# Designing a nanobody against a TfoX/Sxy family protein

The site on this bacterial TfoX/Sxy family protein poses a mixed chemical problem. Glycine-containing loops carry methionine and aromatic side chains, while nearby strands and a helix present charges of both signs. A binder has to fit this uneven surface and compensate for the water it displaces from polar groups.

Target sequence: MTTSSFVEFILDQLDGLPDVVSKRMFGGHGLYAGGVFIGIFADGLLYLKTDTTTRQPYIEAGMGPFQFQEKTLKNYYQVPVDVLEDTDTLKSWAQQSIKVAQAG

Starting nanobody (VHH) sequence: EVQLVESGGGVVQPGGSLRLSCAASGFTLGDYSVYWYRQAAGIERELIASIYFEGLTVYVDSVKGRFTISRDNSENTMYLQMNSLRAEDTGLYYCAADLVIYSRGRVEKYEYWGQGTLVTVSS

Co-folded model of the target and the binder:
Amino acid sequence: MTTSSFVEFILDQLDGLPDVVSKRMFGGHGLYAGGVFIGIFADGLLYLKTDTTTRQPYIEAGMGPFQFQEKTLKNYYQVPVDVLEDTDTLKSWAQQSIKVAQAG
Amino acid sequence: EVQLVESGGGVVQPGGSLRLSCAASGFTLGDYSVYWYRQAAGIERELIASIYFEGLTVYVDSVKGRFTISRDNSENTMYLQMNSLRAEDTGLYYCAADLVIYSRGRVEKYEYWGQGTLVTVSS
Repeated sequence: MTTSSFVEFILDQLDGLPDVVSKRMFGGHGLYAGGVFIGIFADGLLYLKTDTTTRQPYIEAGMGPFQFQEKTLKNYYQVPVDVLEDTDTLKSWAQQSIKVAQAG
Repeated sequence: EVQLVESGGGVVQPGGSLRLSCAASGFTLGDYSVYWYRQAAGIERELIASIYFEGLTVYVDSVKGRFTISRDNSENTMYLQMNSLRAEDTGLYYCAADLVIYSRGRVEKYEYWGQGTLVTVSS
């Protein structure tokens, strides 16, 4: 399984959200929807943008924030595999991330 | 007309510092992933520093802690601050920018390179 195959899978899962695109970066990909940045693809995982009001379900699923080297991006939490495989839930979480990105 | 133009290269003693600039024209640099590469004589071009979305930076181990990549979107310019320079840092330094957009049924690819600026670290 390649990183681009995972990105394509997630783009298909998010079909119906506005203007969903991924922008390739060295070593990873950024996820955009509705013209705003909402997530990060890294190491075969997806992280979605959160705030204090949307983050708890990620924490309850045992997921943590995106870490890169010694840095932590506290607003981006890993999406658990069962959510990745549940199209309705994934779309709902991504829609929350769009609202978080637009508010801030 | 699209261009990337590097500047700031020169001759410096070991332990010294240089700041390289890469000015973009004809496109908005902030929309792109941006990179610094270097090439020493007889060696393949090496990626040494990059900026991703959200300001994330990546460095190769040989420059980590000594070099800092940055971007000023208001000036459409990126920089490489090089400190504690060593003889092995000598080479041509290139800036590059790329953007690959994946959407359903479409892939758009854009890639631009500068011509390079020479850095010589001489004892």

All structures and outcomes here are computed, and none has been confirmed by experiment. Numbering runs sequentially along each chain and follows no antibody scheme. Mutations are always in the binder, and each step is compared with its parent, the best design up to that point.

## Step 1: p.Tyr102Thr

With p.Tyr102Thr in CDR3, the binder is predicted to roughly match the parent. Neither the starting design nor this variant settles into a reliable position on the target, so there are no contacts to explain the result. Tyr102 stays.

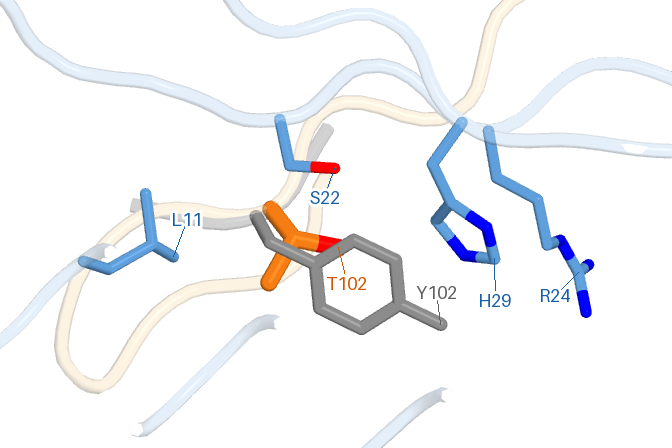
The p.Tyr102Thr site, with the old side chain in gray, the new one in orange, and target Leu11, Ser22, Arg24 and His29 in blue. Throughout, dashed lines are the polar contacts of just the one model drawn; only those that persist from model to model count as bonds in the text.

## Step 2: p.Ser33Gly and p.Ile101Val

For p.Ser33Gly in CDR1 together with p.Ile101Val in CDR3, predicted binding improves on the parent. A credible complex now emerges, in which binder Gly33 grazes target Met25 and binder Val101 rests against target Val21. Both mutations remove bulk, which may let the binder approach more closely, but their contributions cannot be separated. Both carry forward.

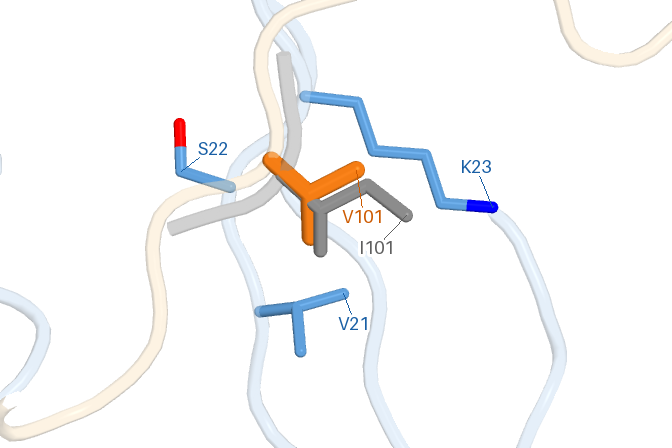
The p.Ile101Val site with target Val21, Ser22 and Lys23.

## Step 3: p.Tyr52Arg

The p.Tyr52Arg variant's modelled affinity is about the same as the parent's. In CDR2, Tyr52 lies against target Met25, Phe26 and Gly27 and hydrogen-bonds to the Phe26 backbone. Arginine preserves all of this except the Met25 contact, while binder Glu54 loses its packing against target Tyr76. The long arginine side chain seems a passable substitute for the ring, but it is not adopted.

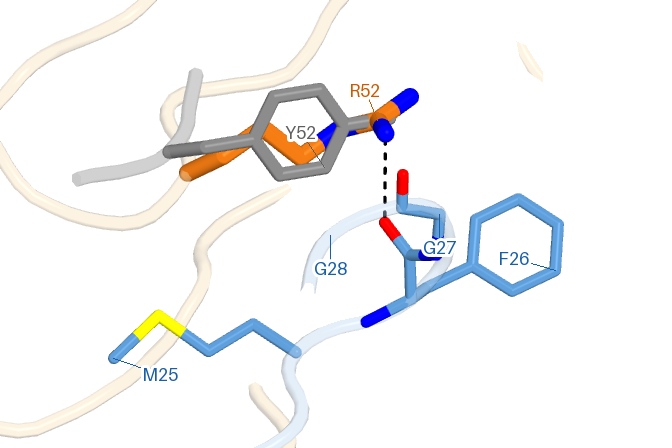
The p.Tyr52Arg site with target Met25, Phe26, Gly27 and Gly28.

## Step 4: p.Tyr35Leu

If p.Tyr35Leu is tested, it is predicted to come out ahead of the parent. This CDR1 position gives up a hydrogen bond to the backbone of target Phe26 but still packs against that residue. Binder Ser50 now also meets Phe26, and binder Tyr52 gains contact with target Gly28 and a hydrogen bond to the Gly27 backbone. The smaller, nonpolar leucine plausibly lets the target loop sit more snugly. Leu35 is kept.

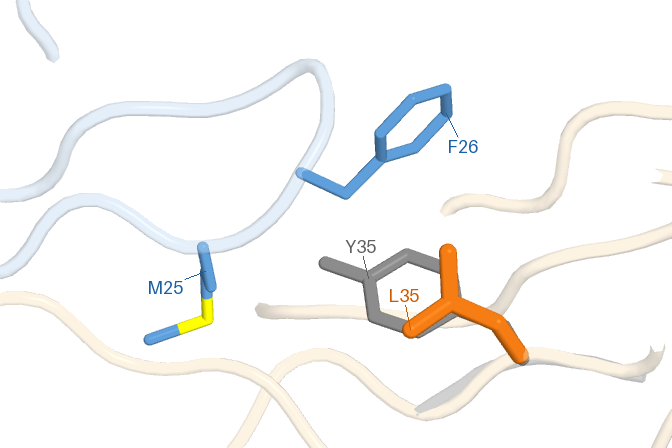
The p.Tyr35Leu site with target Met25 and Phe26.

## Step 5: p.Asp98Tyr

The CDR3 mutation p.Asp98Tyr is expected to improve binding. Aspartate hydrogen-bonds to the backbone of target Phe26, whereas tyrosine lies against both Met25 and Phe26. Binder Ser50 loses its Phe26 contact. Covering these hydrophobic residues with a ring probably pays better than placing a carboxylate beside them. Tyr98 joins the parent.

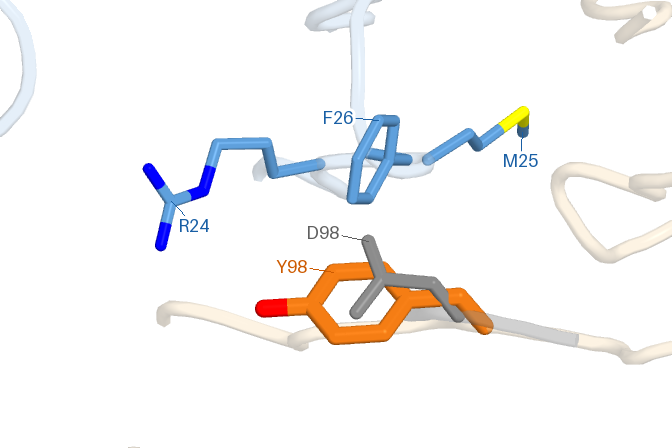
The p.Asp98Tyr site with target Arg24, Met25 and Phe26.

## Step 6: p.Leu99Arg

With p.Leu99Arg in CDR3, the binder is predicted to fall far short of the parent. Leucine packs against target Lys23, and arginine brings a positive charge close to that same lysine. Repulsion is the likely cost, and new contacts from binder Leu56 to target Lys71 and binder Tyr98 to target Arg24 do not offset it. Leu99 stays.

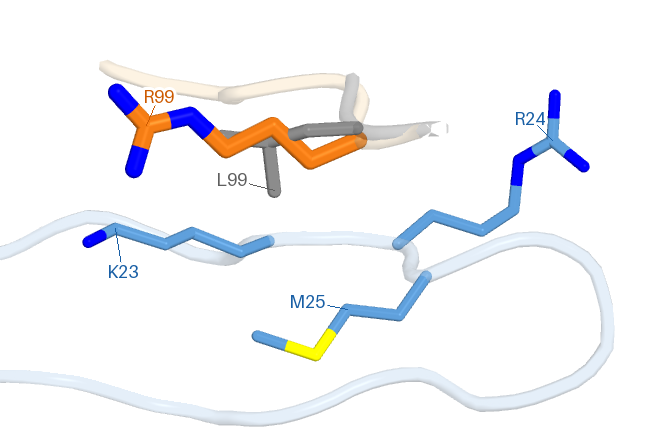
The p.Leu99Arg site with target Lys23, Arg24 and Met25.

## Step 7: p.Gly33Ser and p.Tyr98Leu

For p.Gly33Ser in CDR1 paired with p.Tyr98Leu in CDR3, computed binding deteriorates sharply. Ser33 touches target Met25 and hydrogen-bonds to the Phe26 backbone, and binder Tyr102 gains contact with target Arg24. Leu98, however, makes no lasting contact where tyrosine covers Met25 and Phe26. Lost aromatic packing, added bulk at position 33, or both could be responsible. Neither mutation is kept.

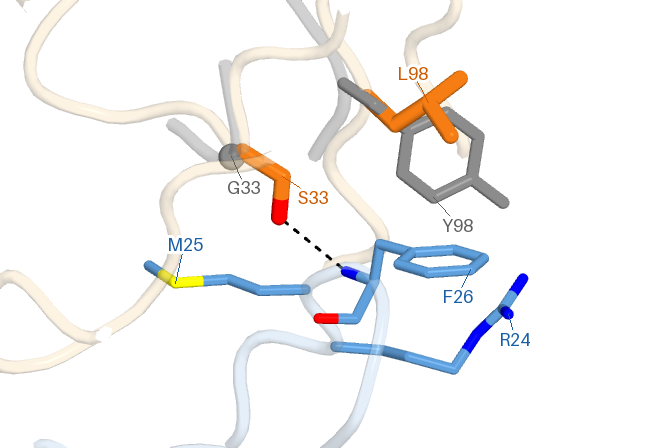
The p.Tyr98Leu and p.Gly33Ser sites with target Arg24, Met25 and Phe26.

## Step 8: p.Gly55Tyr

The p.Gly55Tyr variant's predicted affinity decreases. Gly55 in CDR2 only brushes target Lys71, while tyrosine reaches target Leu73 and Tyr76. Binder Leu99 gains contact with target Met25, but binder Glu54 loses Leu73. These contacts do not clearly explain the decline, although the CDR2 turn may need glycine's backbone freedom. Gly55 stays.

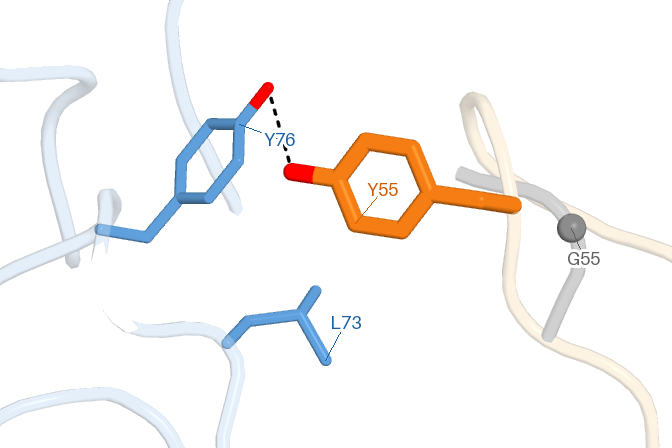
The p.Gly55Tyr site with target Leu73 and Tyr76.

## Step 9: p.Gly33Trp

If p.Gly33Trp is tested, it is expected to finish far behind the parent. Where glycine scarcely meets target Met25, the indole presses against Met25 and Phe26. Binder Leu35 and framework Leu47 both lose Phe26, and binder Phe53 loses target Gly28. New contacts from Phe53 to target Phe66 and binder Leu56 to target Lys71 suggest that the large ring shifts the interface. The mutation is dropped.

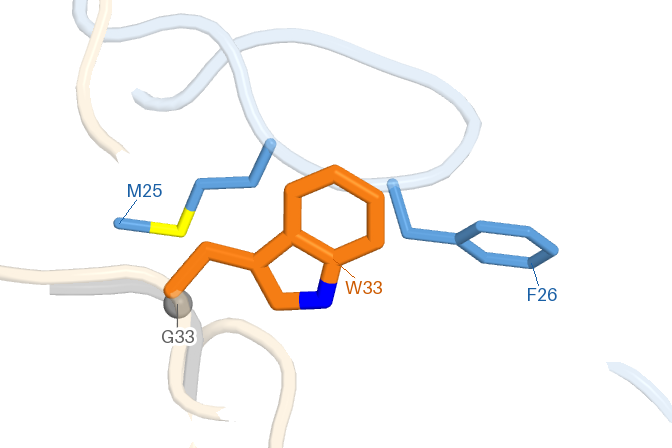
The p.Gly33Trp site with target Met25 and Phe26.

## Step 10: p.Tyr52Phe

The CDR2 mutation p.Tyr52Phe is expected to strengthen binding. The hydrogen bond to the backbone of target Gly27 disappears, but the ring still packs along Met25, Gly27 and Gly28 and now reaches target Phe68. Binder Leu99 also gains contact with Met25. Since tyrosine and arginine fare alike here, shedding a polar tip may be what allows a closer fit. Phe52 carries forward.

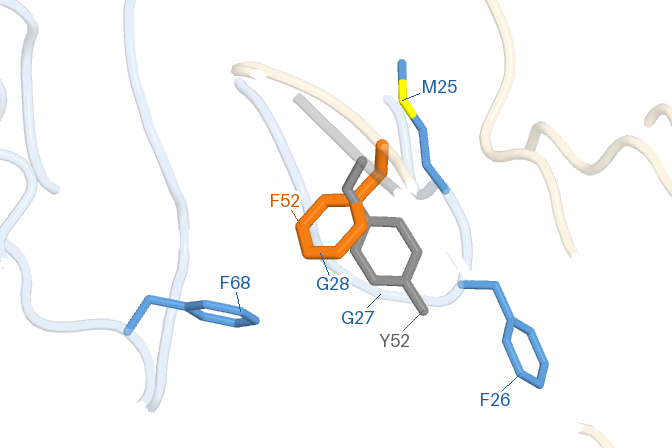
The p.Tyr52Phe site with target Met25, Phe26, Gly27, Gly28 and Phe68.

## Step 11: p.Phe53Arg

With p.Phe53Arg in CDR2, the binder is predicted to underperform the parent by a wide margin. Phe53 nestles among target Met25, Gly28, His29, Gly30, Phe37 and Ile40, and the arginine variant has no dependable placement at all. This largely nonpolar pocket probably cannot accommodate a buried charge. Phe53 stays.

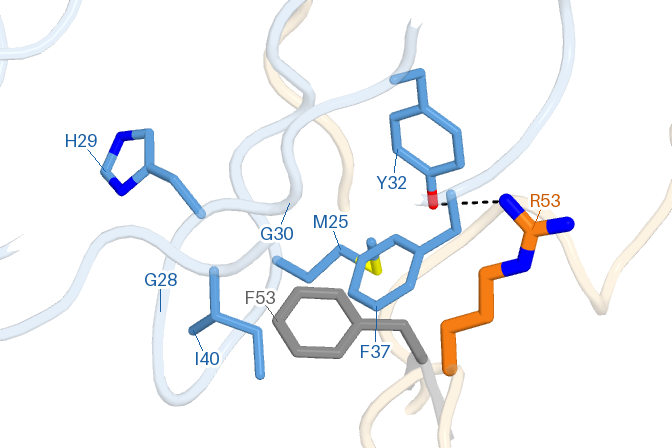
The p.Phe53Arg site with target Met25, Gly28, His29, Gly30, Tyr32, Phe37 and Ile40.

## Step 12: p.Phe53Pro and p.Val101Ile

For p.Phe53Pro in CDR2 combined with p.Val101Ile in CDR3, modelled binding is much weaker. Of the pocket residues, proline touches only target Met25. Binder Phe52, Glu54 and Leu56 also lose their packing against target Phe68, Tyr76 and Leu73, respectively. Ile101 meets target Val21 as valine does, so the vacated pocket is the likelier cause, though the pairing leaves this unproven. Both are discarded.

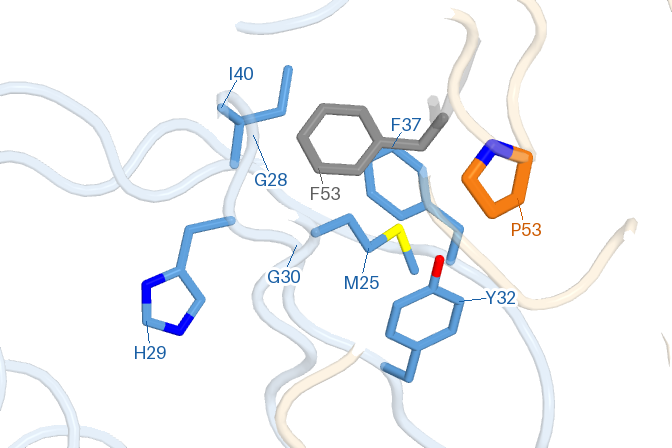
The p.Phe53Pro site with target Met25, Gly28, His29, Gly30, Tyr32, Phe37 and Ile40.

## Step 13: p.Asp31Tyr and p.Leu35Trp

The variant carrying p.Asp31Tyr and p.Leu35Trp, both in CDR1, has far lower predicted affinity. Position 31 skims target Met25 either way, and Trp35 keeps leucine's contact with target Phe26. However, binder Tyr98 loses Phe26, and binder Tyr102 no longer packs against target Ser22. Crowding by tryptophan would fit the earlier preference for leucine over tyrosine, but neither mutation is isolated. The parent is unchanged.

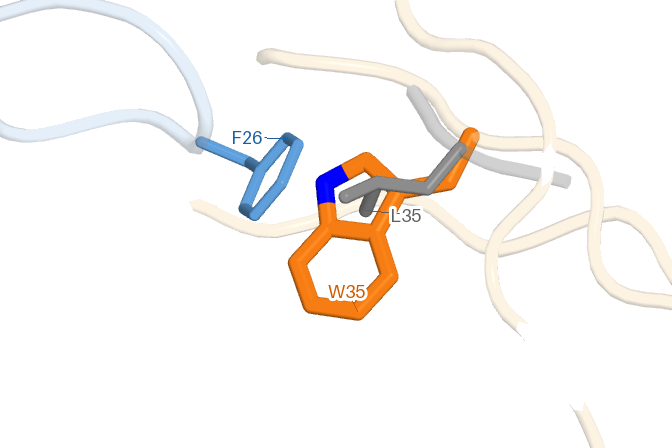
The p.Leu35Trp site with target Phe26.

## Step 14: p.Gly33Tyr

If p.Gly33Tyr is tested, it is predicted to trail the parent badly. Glycine sits just within reach of target Met25, whereas the tyrosine variant yields no trustworthy complex. With no new contacts to inspect, a lack of room in this part of CDR1 remains an inference. Gly33 stays.

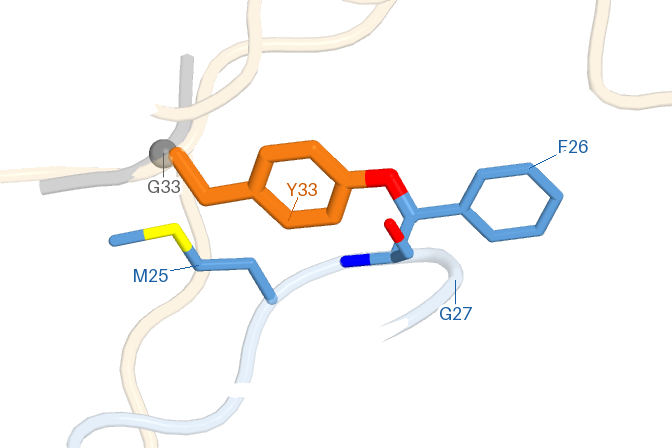
The p.Gly33Tyr site with target Met25, Phe26 and Gly27.

## Step 15: p.Gly33Asp

The mutation p.Gly33Asp is expected to weaken binding greatly. Aspartate makes fuller contact with target Met25 than glycine does and hydrogen-bonds to the Phe26 backbone, but the surrounding packing rearranges. Target Phe26 leaves binder Leu35 and meets binder Phe52 and Val58. Phe52 loses target Gly28, and binder Phe53 trades target Gly30 for Phe66. Even a modest side chain appears to unseat the loop, and its charge may add to the cost. Gly33 is retained.

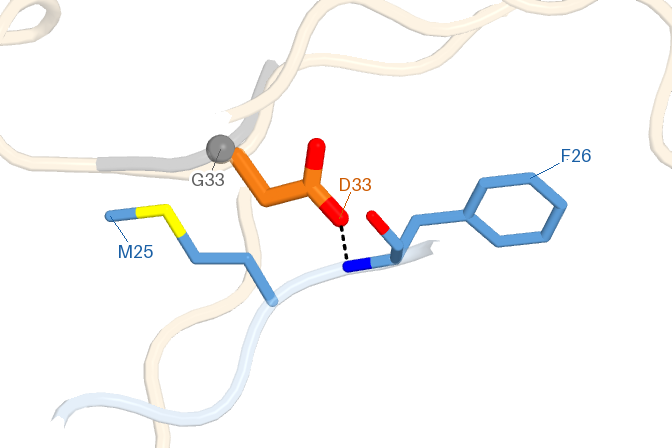
The p.Gly33Asp site with target Met25 and Phe26.

## Step 16: p.Phe53Gln and p.Thr57Trp

With p.Phe53Gln and p.Thr57Trp in CDR2, the binder is predicted to do far worse than the parent. Gln53 hydrogen-bonds to target Tyr32 but keeps only Phe37 from the original pocket contacts. Position 57 exchanges glancing contact with target Phe68 and Gln69 for packing against Lys71. Binder Glu54 loses its contacts with target Phe37 and Tyr76, including the hydrogen bond to the latter. Poor pocket filling is a plausible cause, though Trp57 may contribute. Neither is kept.

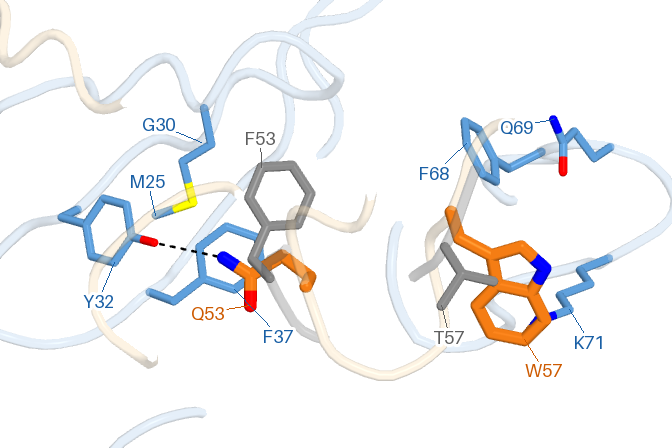
The p.Phe53Gln and p.Thr57Trp sites with target Met25, Gly30, Tyr32, Phe37, Phe68, Gln69 and Lys71.

## Step 17: p.Arg104Ser

For p.Arg104Ser in CDR3, predicted binding is essentially unchanged. Arg104 lies against target Leu11 and Asp15 and forms salt bridges with Asp12 and Asp15, while serine has no persistent contact. The bridges may return little more than the cost of stripping water from their charges. Arg104 stays.

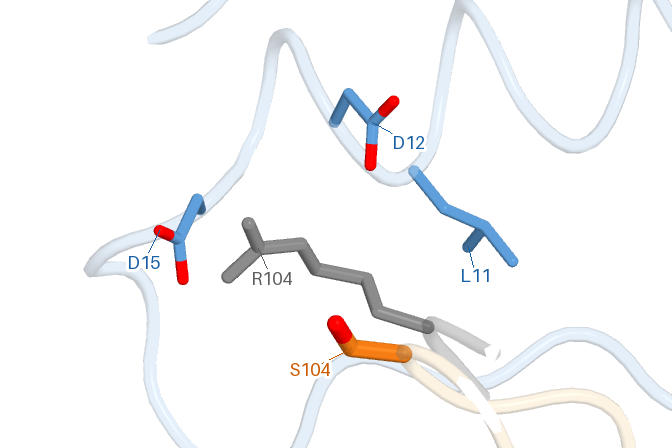
The p.Arg104Ser site with target Leu11, Asp12 and Asp15.

## The resulting design

The best design is the one from step 10, carrying p.Ser33Gly, p.Tyr35Leu, p.Tyr52Phe, p.Asp98Tyr and p.Ile101Val. It is predicted to bind far better than the start, and its interface is modelled with confidence.

Final sequence: EVQLVESGGGVVQPGGSLRLSCAASGFTLGDYGVLWYRQAAGIERELIASIFFEGLTVYVDSVKGRFTISRDNSENTMYLQMNSLRAEDTGLYYCAAYLVVYSRGRVEKYEYWGQGTLVTVSS

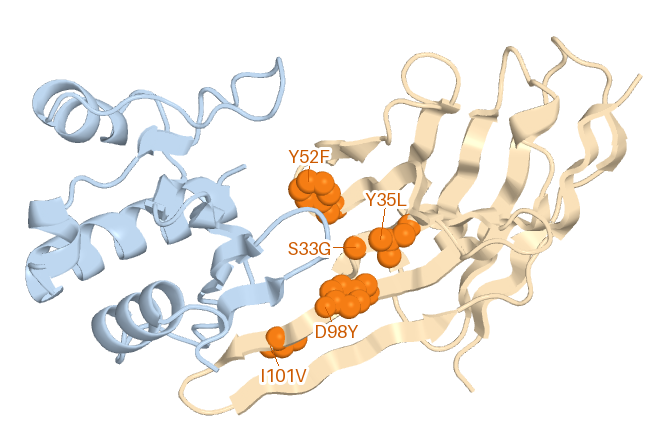
The whole final complex, with the target in pale blue, the binder in pale orange, and side chains that differ from the start as orange spheres.

## What this target wants from a binder

The predictions favor close, mostly nonpolar packing around the target loop from Met25 to Gly28. On the binder, that means aromatic Phe52 and Tyr98 against the loop, leucines at 35 and 47 against target Phe26, and Phe53 filling the pocket beside target Phe37 and Ile40. Glycine is favored at 33, apparently to leave room, and is preferred to tyrosine at 55.

CDR3 extends the interface along a target strand. Binder Val100 and Tyr102 form backbone hydrogen bonds with target Arg24 and Ser22, while aliphatic Leu99 and Val101 cover target Lys23 and Val21. The salt bridges of binder Arg104 appear dispensable.

The predictions argue against added bulk at binder position 33, positive charge at 53 or 99, and probably large rings at 35 or any residue that leaves the Phe53 pocket unfilled. They also discourage keeping a hydrogen bond at the expense of fit, since the favored residues at 35, 52 and 98 each give one up to the target loop's backbone.